# Substitutions in an antibody Fv against an Asp23/Gls24 family protein

The target was an Asp23/Gls24 family envelope stress response protein from Agrococcus.

Target sequence: MTEGQQRVECGGRTSISARSLHAIATRLASEAARTRDSDVSLNLSDDNGLLRAAVRLPLAVAPLGQPVMERAHGIRTAITEGMQRFADRAVSAVDVRFEGVNLPQERRVR

Starting Fv, numbered sequentially along each chain: VH: EVQLVQSGPELKKPGASVKVSCKASGYNFTDYDLNWVRQAPGQGLEWMGWIDSLTGEPTYADDFKGRFVFSLDTSVSTAYLQISSLKAEDTAVYYCERGPIFDNWGQGTLVTVSS VL: DIQVTQSPSSLSASVGDRVTITCITSTDVDTEVNWYQQKPGKVPKLLISGKFLRYPGVPSRFSGSGSGTDFTLTISSLQPEDVATYYCLQKYGDLSTFGQGTKVEIK

A model of the two together, with the target as the first chain:
């Protein structure tokens, strides 16, 4: 029983709302990727009490044959650290996909 | 524990060149990009551009395309700003800054250009 | 390219006053604004990222808001330690532009 009746209300109030968590994660992703919030497609889900983020970004954030995995690492780091720092939420995984035009393999790194 | 430590002040004559360094520590250098920001004495902040810390590719604001060159040396986690053909109006404090979400500023480097 | 107009250029207010600083951005499409504080003789520091995200450690009296091209930094109750120059930064794609700054003083 955490904090008396707070545990009973935890599903409702001891955490930041899902809408707010999504907005924070979106800001973190867009800043790390140097792109607009509207370019980020982000979905948050529960992973045994931890957050899991699925992020889709325009391929333009990895231009000119940029090593996709290293770019993704920076974005995952920013989301993981940022959700802990701004929202006090631990993240178990961040899945990053790049999509759009002019990928040498054509679209799709996914 | 993130730190950006810049090189010391410079006194230069018009027409000379200067190279300002910004050494990063406390994080994985290629995970976060670096911005360069100028502030002339008594004036506001000017965003000069940024450099992709993973690729070394620079992006410059329009007023800084030309005599201003960003570069980096990832082996020593250091970014550089080089200014050529120095003019009196280049007198300013030059800052490096790591991305706005995890904001960290260097201490600034005063470059003085005087005839 | 992108332009931002910040107002006022300076203001003087009493401790406890509500202070509002405004930036008008060059476009309302996919633009974001960050707010920075620079105290005399110090390096700037981030207060607000985007319209709402307060940087850790920034007092809750600082808040950001925005609609369309109008973005606002509010200090709900001005304190002596808030004497500084405040800058907005408009971000559009991979380019950014600072406003000219607002110097805030205590009367």
């Amino acid at each position: 029983m955490t904090e008396g009746q707070q545990r009973v209300e935890c599903g409702g109030r001891t955490s930041i709302s899902a809408r707010s968590l999504h907005a924070i994660a979106t800001r973190l992703a867009s800043e790390a990727a140097r792109t607009r919030d509207s370019d980020v497609s982000l979905n948050l889900s529960d992973d045994n009490g931890l957050l899991r983020a699925a992020v889709r970004l325009p391929l333009a954030v990895a231009p000119l044959g940029q090593p996709v995995m290293e770019r993704a690492h920076g974005i995952r780091t920013a989301i993981t650290e940022g959700m802990q720092r701004f929202a006090d939420r631990a993240v178990s995984a961040v899945d990053v996909r790049f999509e759009g035009v002019n990928l040498p393999q054509e679209r799709r790194v996914r | 524990e993130v730190q950006l430590v810049q090189s010391g002040p410079e006194l230069k004559k018009p027409g000379a060149s200067v190279k300002v360094s910004c050494k990063a520590s406390g994080y994985n250098f290629t995970d976060y990009d670096l911005n360069w920001v100028r502030q002339a004495p008594g004036q506001g902040l000017e965003w000069m551009g940024w450099i992709d810390s993973l690729t070394g590719e620079p992006t410059y604001a329009d007023d800084f395309k030309g005599r201003f060159v960003f570069s980096l040396d990832t082996s020593v986690s250091t970014a550089y700003l080089q200014i050529s053909s120095l003019k009196a109006e280049d007198t300013a404090v030059y800052y490096c800054e790591r991305g706005p979400i995890f904001d960290n500023w260097g201490q600034g480097t005063l470059v003085t250009v005087s005839s | 390219d992108i332009q931002v107009t910040q107002s006022p250029s300076s203001l003087s207010a009493s401790v406890g006053d509500r202070v509002t600083i405004t930036c008008i951005t060059s476009t309302d499409v996919d633009t974001e604004v960050n707010w920075y504080q620079q105290k005399p003789g110090k390096v700037p520091k981030l207060l607000i990222s985007g319209k709402f995200l307060r940087y850790p450690g920034v007092p809750s009296r600082f808040s950001g808001s925005g609609s369309g091209t109008d973005f606002t930094l509010t200090i709900s109750s001005l304190q002596p330690e808030d004497v500084a120059t405040y800058y907005c930064l408009q971000k559009y794609g991979d380019l950014s532009t600072f406003g000219q700054g607002t110097k805030v003083e205590i009367k």

All structures and effects on binding described here were predicted by computation, and none was measured.

## Trial 1: VH D52->E/L54->M

It would seem that VH D52->E/L54->M left predicted affinity far below that of the starting design, the initial baseline. In CDR-H2, VH D52 had formed a salt bridge with target R71, while VH L54 lay against target E70 and R71. Both replacements were longer and more flexible, which may have spoiled a close fit, but the variant could not be placed reliably.

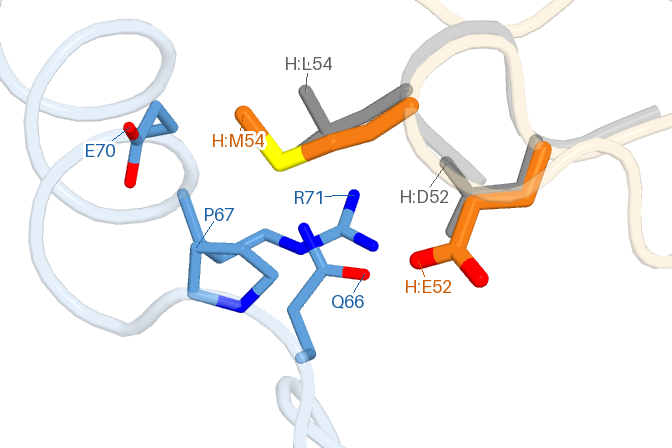
VH D52->E/L54->M overlaid on the earlier pose near target E70 and R71, with old side chains gray, new ones orange and target residues blue. Here and below, any dashes link polar atoms that lie close in one sampled model; the description keeps to bonds found in a majority of the models.

## Trial 2: VL D30->Y/E32->P

My read on VL D30->Y/E32->P was a probable large loss in affinity. VL D30 had paired with R36 and hydrogen-bonded to S38 in a target loop, and VL E32 had rested against target R27. No dependable pose emerged. Tyrosine gave up the charge pairing, and proline could have distorted CDR-L1.

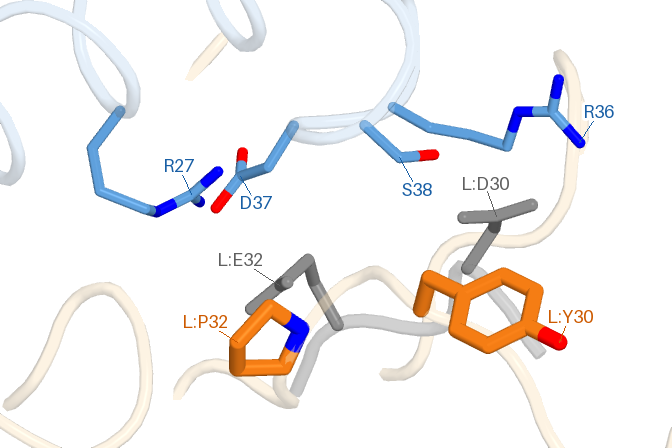
VL D30->Y/E32->P overlaid on the earlier pose near target R27, R36 and S38.

## Trial 3: VH D31->T/VL G93->E

As a variant of the baseline, VH D31->T/VL G93->E was a much weaker predicted binder. VH D31 had hydrogen-bonded to target H73, and VL G93 had only grazed target R34. The binding mode became uncertain, so either losing that bond or crowding the glycine's position in CDR-L3 could have been responsible.

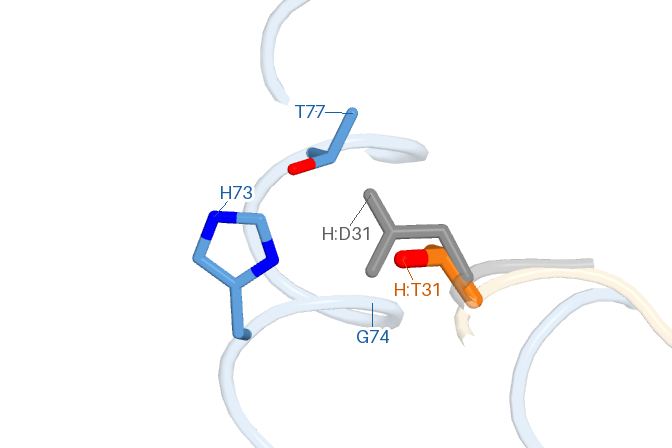
VH D31->T overlaid on the earlier pose near target H73, G74 and T77.

## Trial 4: VH L54->F/VL N34->L

In silico, the affinity of VH L54->F/VL N34->L declined sharply from the baseline. The phenyl ring replaced a smaller side chain against target E70 and R71, while leucine replaced a polar residue that had just brushed target R27. Excess bulk was plausible, although the pose was too uncertain to show it.

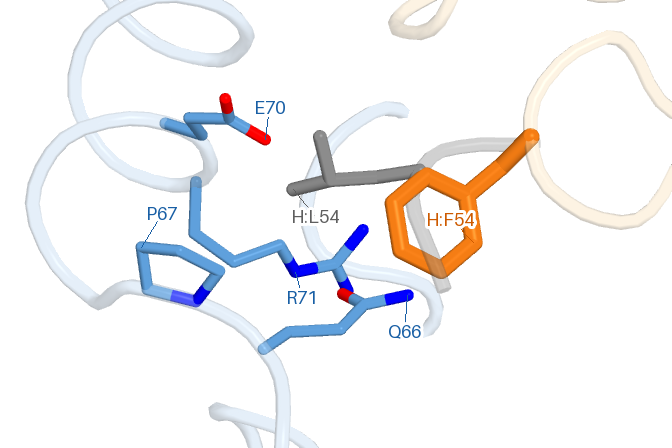
VH L54->F near target P67, E70 and R71.

## Trial 5: VH N35->D/VL F52->Y

VH N35->D/VL F52->Y seemed to leave predicted affinity much lower, and no convincing complex formed. VH N35 had hardly reached target R34, and VL F52 had covered target A23 and R27. Since VH position 35 usually faces the VH–VL junction, I suspected the cost of burying a charge, though the added hydroxyl could not be excluded.

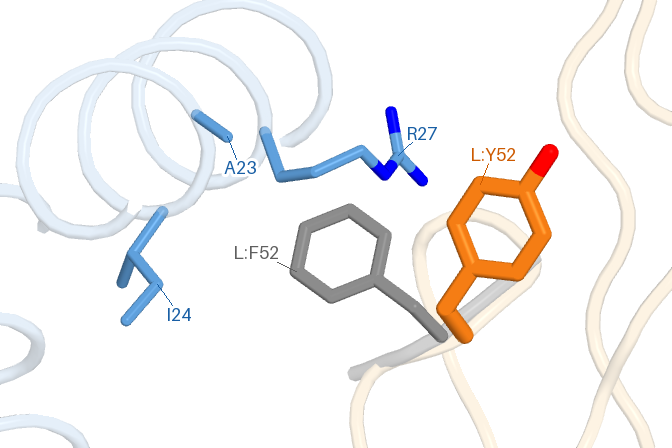
VL F52->Y overlaid on the earlier pose near target A23, I24 and R27.

## Trial 6: VH L54->V/I101->L/VL L53->I/L95->I

I read VH L54->V/I101->L/VL L53->I/L95->I as a probable steep drop in affinity. VH I101 and VL L53 had shared a hydrophobic target patch comprising I24, L28 and F86. VH L54 had sat on target E70 and R71, and VL L95 had made no lasting contact. All four stayed aliphatic, yet no reliable pose remained, suggesting that shape mattered beyond hydrophobicity.

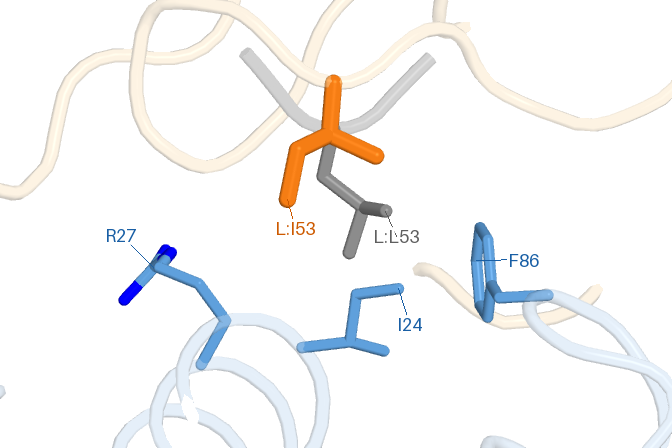
VL L53->I overlaid on the earlier pose near target I24, R27 and F86.

## Trial 7: VH P100->N/VL Y55->Q

Against the baseline, VH P100->N/VL Y55->Q was a stronger predicted binder, and both substitutions were carried forward. VL Q55 kept the tyrosine's contact with target F86 and added a hydrogen bond to target R85, whose guanidinium suits an amide oxygen. VH N100, like the proline, only skimmed target E31, but it may have relaxed CDR-H3. Neither could be credited alone.

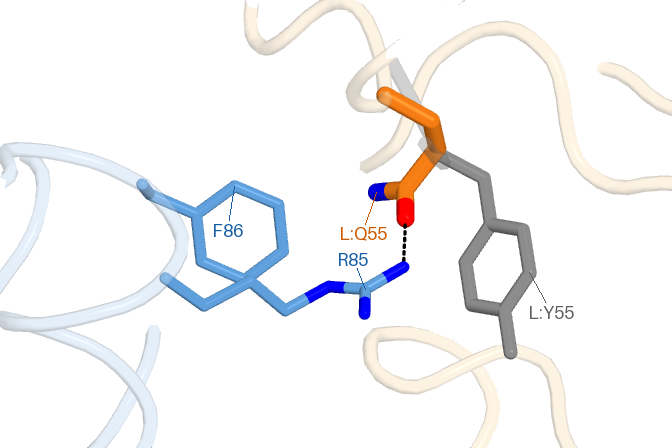
VL Y55->Q near target R85 and F86.

## Trial 8: VH L54->I/I101->M

In silico, VH L54->I/I101->M improved on the baseline's affinity and became the new baseline. VH I54 met target P67, E70 and R71, just as the leucine had by then. VH M101 kept target L28, E31 and F86 and also reached R27, as a longer, flexible chain might.

Elsewhere, VH T55 gained contact with target P67, VH F102 reached target F86, and VL E32 formed a salt bridge with target R27. VL F52 lost target R27, and VL Q55 lost its hydrogen bond to target R85, so that bond appeared dispensable.

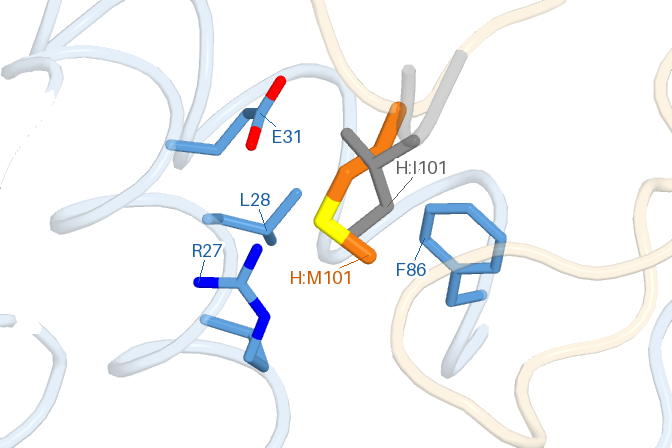
VH I101->M among target R27, L28, E31 and F86.

## Trial 9: VH Y32->R/N35->W/I54->W/VL P56->M

It would seem that VH Y32->R/N35->W/I54->W/VL P56->M left modelled affinity far lower. VH Y32 had lain on target T77 and A78 and hydrogen-bonded to E81, and VH I54 had fitted beside target P67. The other two positions had been marginal contacts. Two tryptophans could easily have caused crowding, but without a trustworthy pose the cause stayed open.

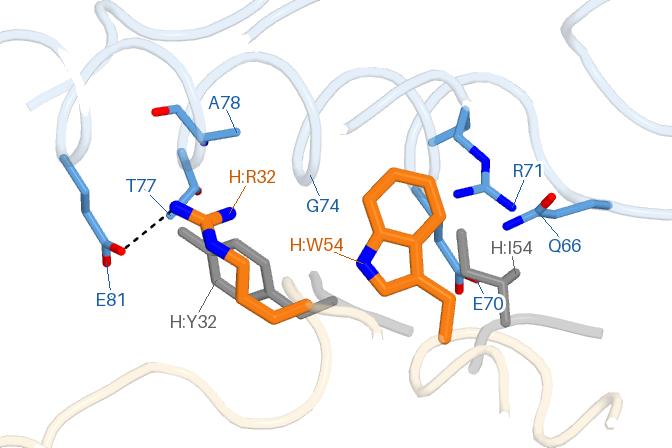
VH Y32->R/I54->W near target E70, R71, T77, A78 and E81.

## Trial 10: VH D31->Q/VL R54->N/Q55->M/P56->A

My read on VH D31->Q/VL R54->N/Q55->M/P56->A was probably a major loss in affinity. VH D31 had been hydrogen-bonding to both H73 and T77 on a target helix, a geometry that a longer, neutral glutamine might not reproduce. However, three consecutive CDR-L2 residues near target R85 and F86 also changed, and the resulting pose was unreliable.

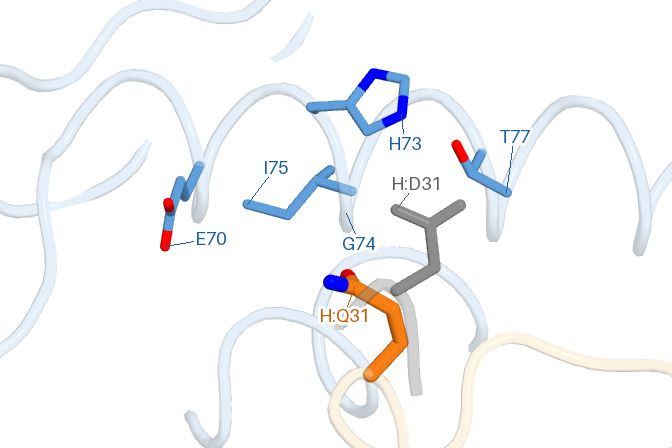
VH D31->Q near target H73, G74 and T77.

## Trial 11: VH W50->Y/D52->L/R98->L/VL F52->Y

As a variant of the baseline, VH W50->Y/D52->L/R98->L/VL F52->Y was predicted to bind far more weakly. VH Y50 still lay against target R34, but VH L52 could not replace the aspartate's salt bridge to target R71, the likeliest cost. VH L98 lost a faint contact with target E81, and VH Y32 slipped off target T77. Neither aromatic at VL position 52 engaged the target steadily.

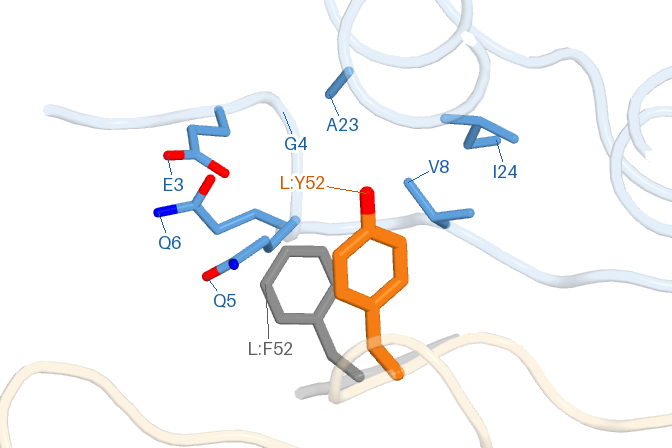
VL F52->Y with target V8, A23 and I24.

## Trial 12: VH D33->A/VL L95->P

In silico, the affinity of VH D33->A/VL L95->P was on par with the baseline, which was retained. Alanine removed the salt bridge to target R34, and VL position 95 stayed out of steady contact. The pose shifted and brought VL Y92 against target R36, which perhaps compensated for the missing charge pair.

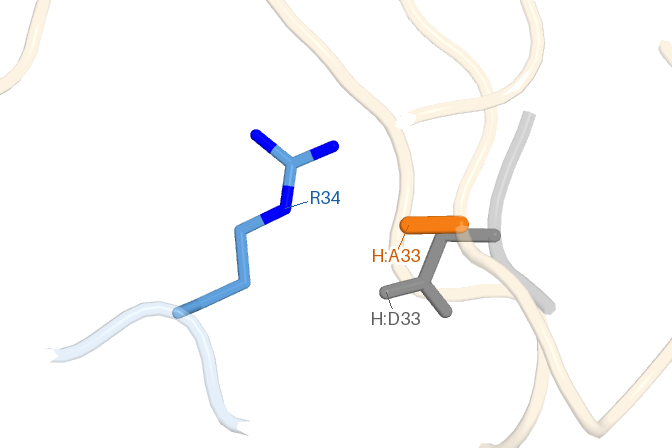
VH D33->A beside target R34.

## Trial 13: VH I54->V/M101->L/VL F52->I/Q55->Y

VH I54->V/M101->L/VL F52->I/Q55->Y appeared to leave predicted affinity much lower. VH V54 no longer reached target R71, VH L101 lost target R27, and VH F102 came off target F86. VL I52 merely grazed target A23. VL Y55 hydrogen-bonded to target R85 and VL P56 gained target F86, but these additions apparently could not offset the thinner VH packing.

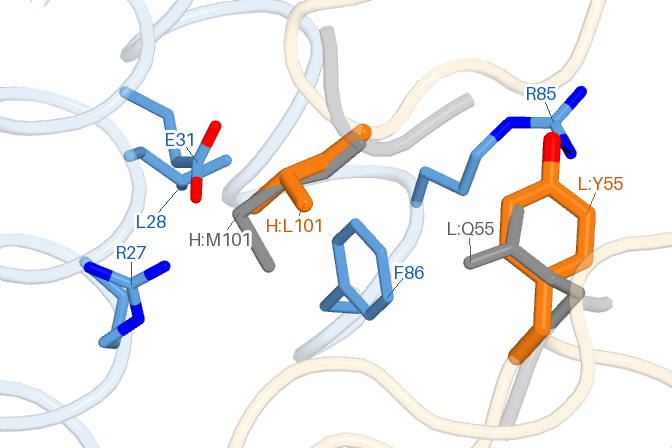
VH M101->L/VL Q55->Y near target R27, L28, R85 and F86.

## Trial 14: VH N28->R/Y32->F/F102->L/VL E32->G

I read VH N28->R/Y32->F/F102->L/VL E32->G as a probable gain in affinity, and it became the baseline. VH R28 lay along target H73 and hydrogen-bonded to it, where asparagine had scarcely reached. VH F32 kept target T77 and A78 but lost the bond to E81. VH L102 kept target R85 and F86 while releasing E81 and G82.

VL G32 gave up the salt bridge to target R27 but also removed an acid close to target D37. That relief and the arginine's reach were plausible contributors, though neither was tested alone.

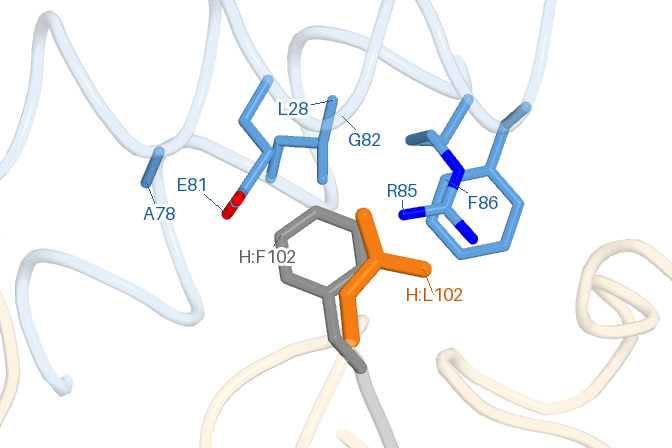
VH F102->L near target E81, G82, R85 and F86.

## Trial 15: VH I54->F/VL R54->D

Compared with the baseline, VH I54->F/VL R54->D was a far weaker predicted binder. The ring kept target P67 and E70 but exchanged R71 for Q66, and the pose shifted. VL D54 brought a negative charge loosely near target E9. A new salt bridge from VH R28 to target E70 and added packing of VH D33 on target R34 did not rescue it. The contacts did not fully explain so large a drop.

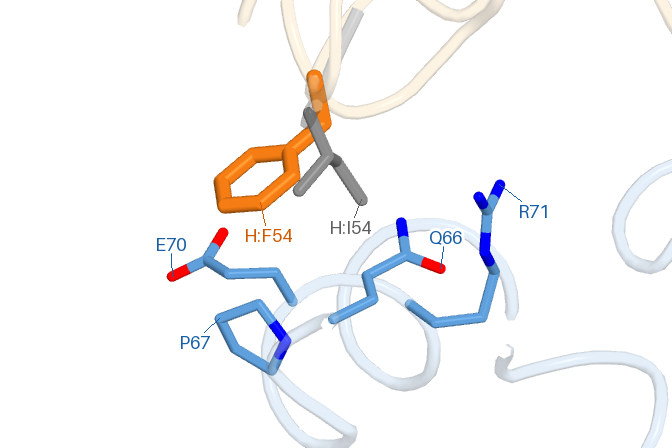
VH I54->F near target Q66, P67, E70 and R71.

## Trial 16: VH D33->N/N35->I

In silico, the affinity of VH D33->N/N35->I fell well below the baseline. The Fv adopted a different pose, with VH N33 bonded to target N43 instead of R34, and VH I35 out of steady contact. Because trial 12 had tolerated losing the same salt bridge, I suspected VH position 35, where every replacement had accompanied a large predicted loss.

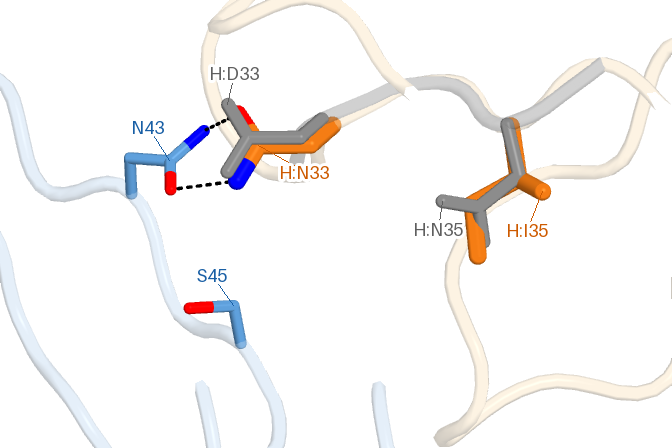
VH D33->N/N35->I near target N43 and S45, with the old binder overlaid on the new pose.

## What the predictions favored

The best design came from trial 14 and carried VH N28->R/Y32->F/L54->I/P100->N/I101->M/F102->L/VL E32->G/Y55->Q. It was predicted to bind far better than the starting design, with a confidently modelled interface.

Final Fv: VH: EVQLVQSGPELKKPGASVKVSCKASGYRFTDFDLNWVRQAPGQGLEWMGWIDSITGEPTYADDFKGRFVFSLDTSVSTAYLQISSLKAEDTAVYYCERGNMLDNWGQGTLVTVSS VL: DIQVTQSPSSLSASVGDRVTITCITSTDVDTGVNWYQQKPGKVPKLLISGKFLRQPGVPSRFSGSGSGTDFTLTISSLQPEDVATYYCLQKYGDLSTFGQGTKVEIK

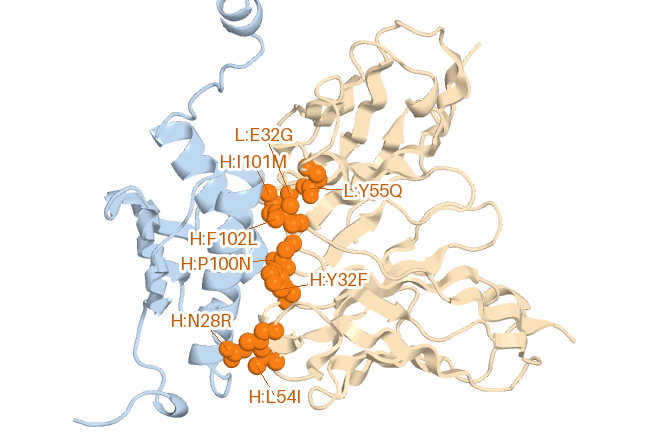
The final complex, with the target pale blue, the binder pale orange and side chains that differ from the start as orange spheres.

Because substitutions always came in groups, these preferences were inferences. On the helical target patch of I24, L28 and F86, the predictions favored aliphatic side chains: VH M101, VH L102 and VL L53, bordered by VL Q55 and P56. On the target helix spanning E70 to A78, they favored a long polar residue at VH 28, aspartate at VH 31 and an aromatic ring at VH 32. They also favored VH D52 paired with target R71, beside a medium-sized aliphatic residue such as VH I54.

VL K91 supplied a positive charge for target E31, VL D30 hydrogen-bonded to target S38, and VH W50 and D33 met target R34, although that last salt bridge seemed negotiable. The predictions argued against aromatic bulk or valine at VH 54, leucine at VH 101, and replacing VH D31, D52 or N35. An acid at VL 32, close to target D37, seemed unnecessary.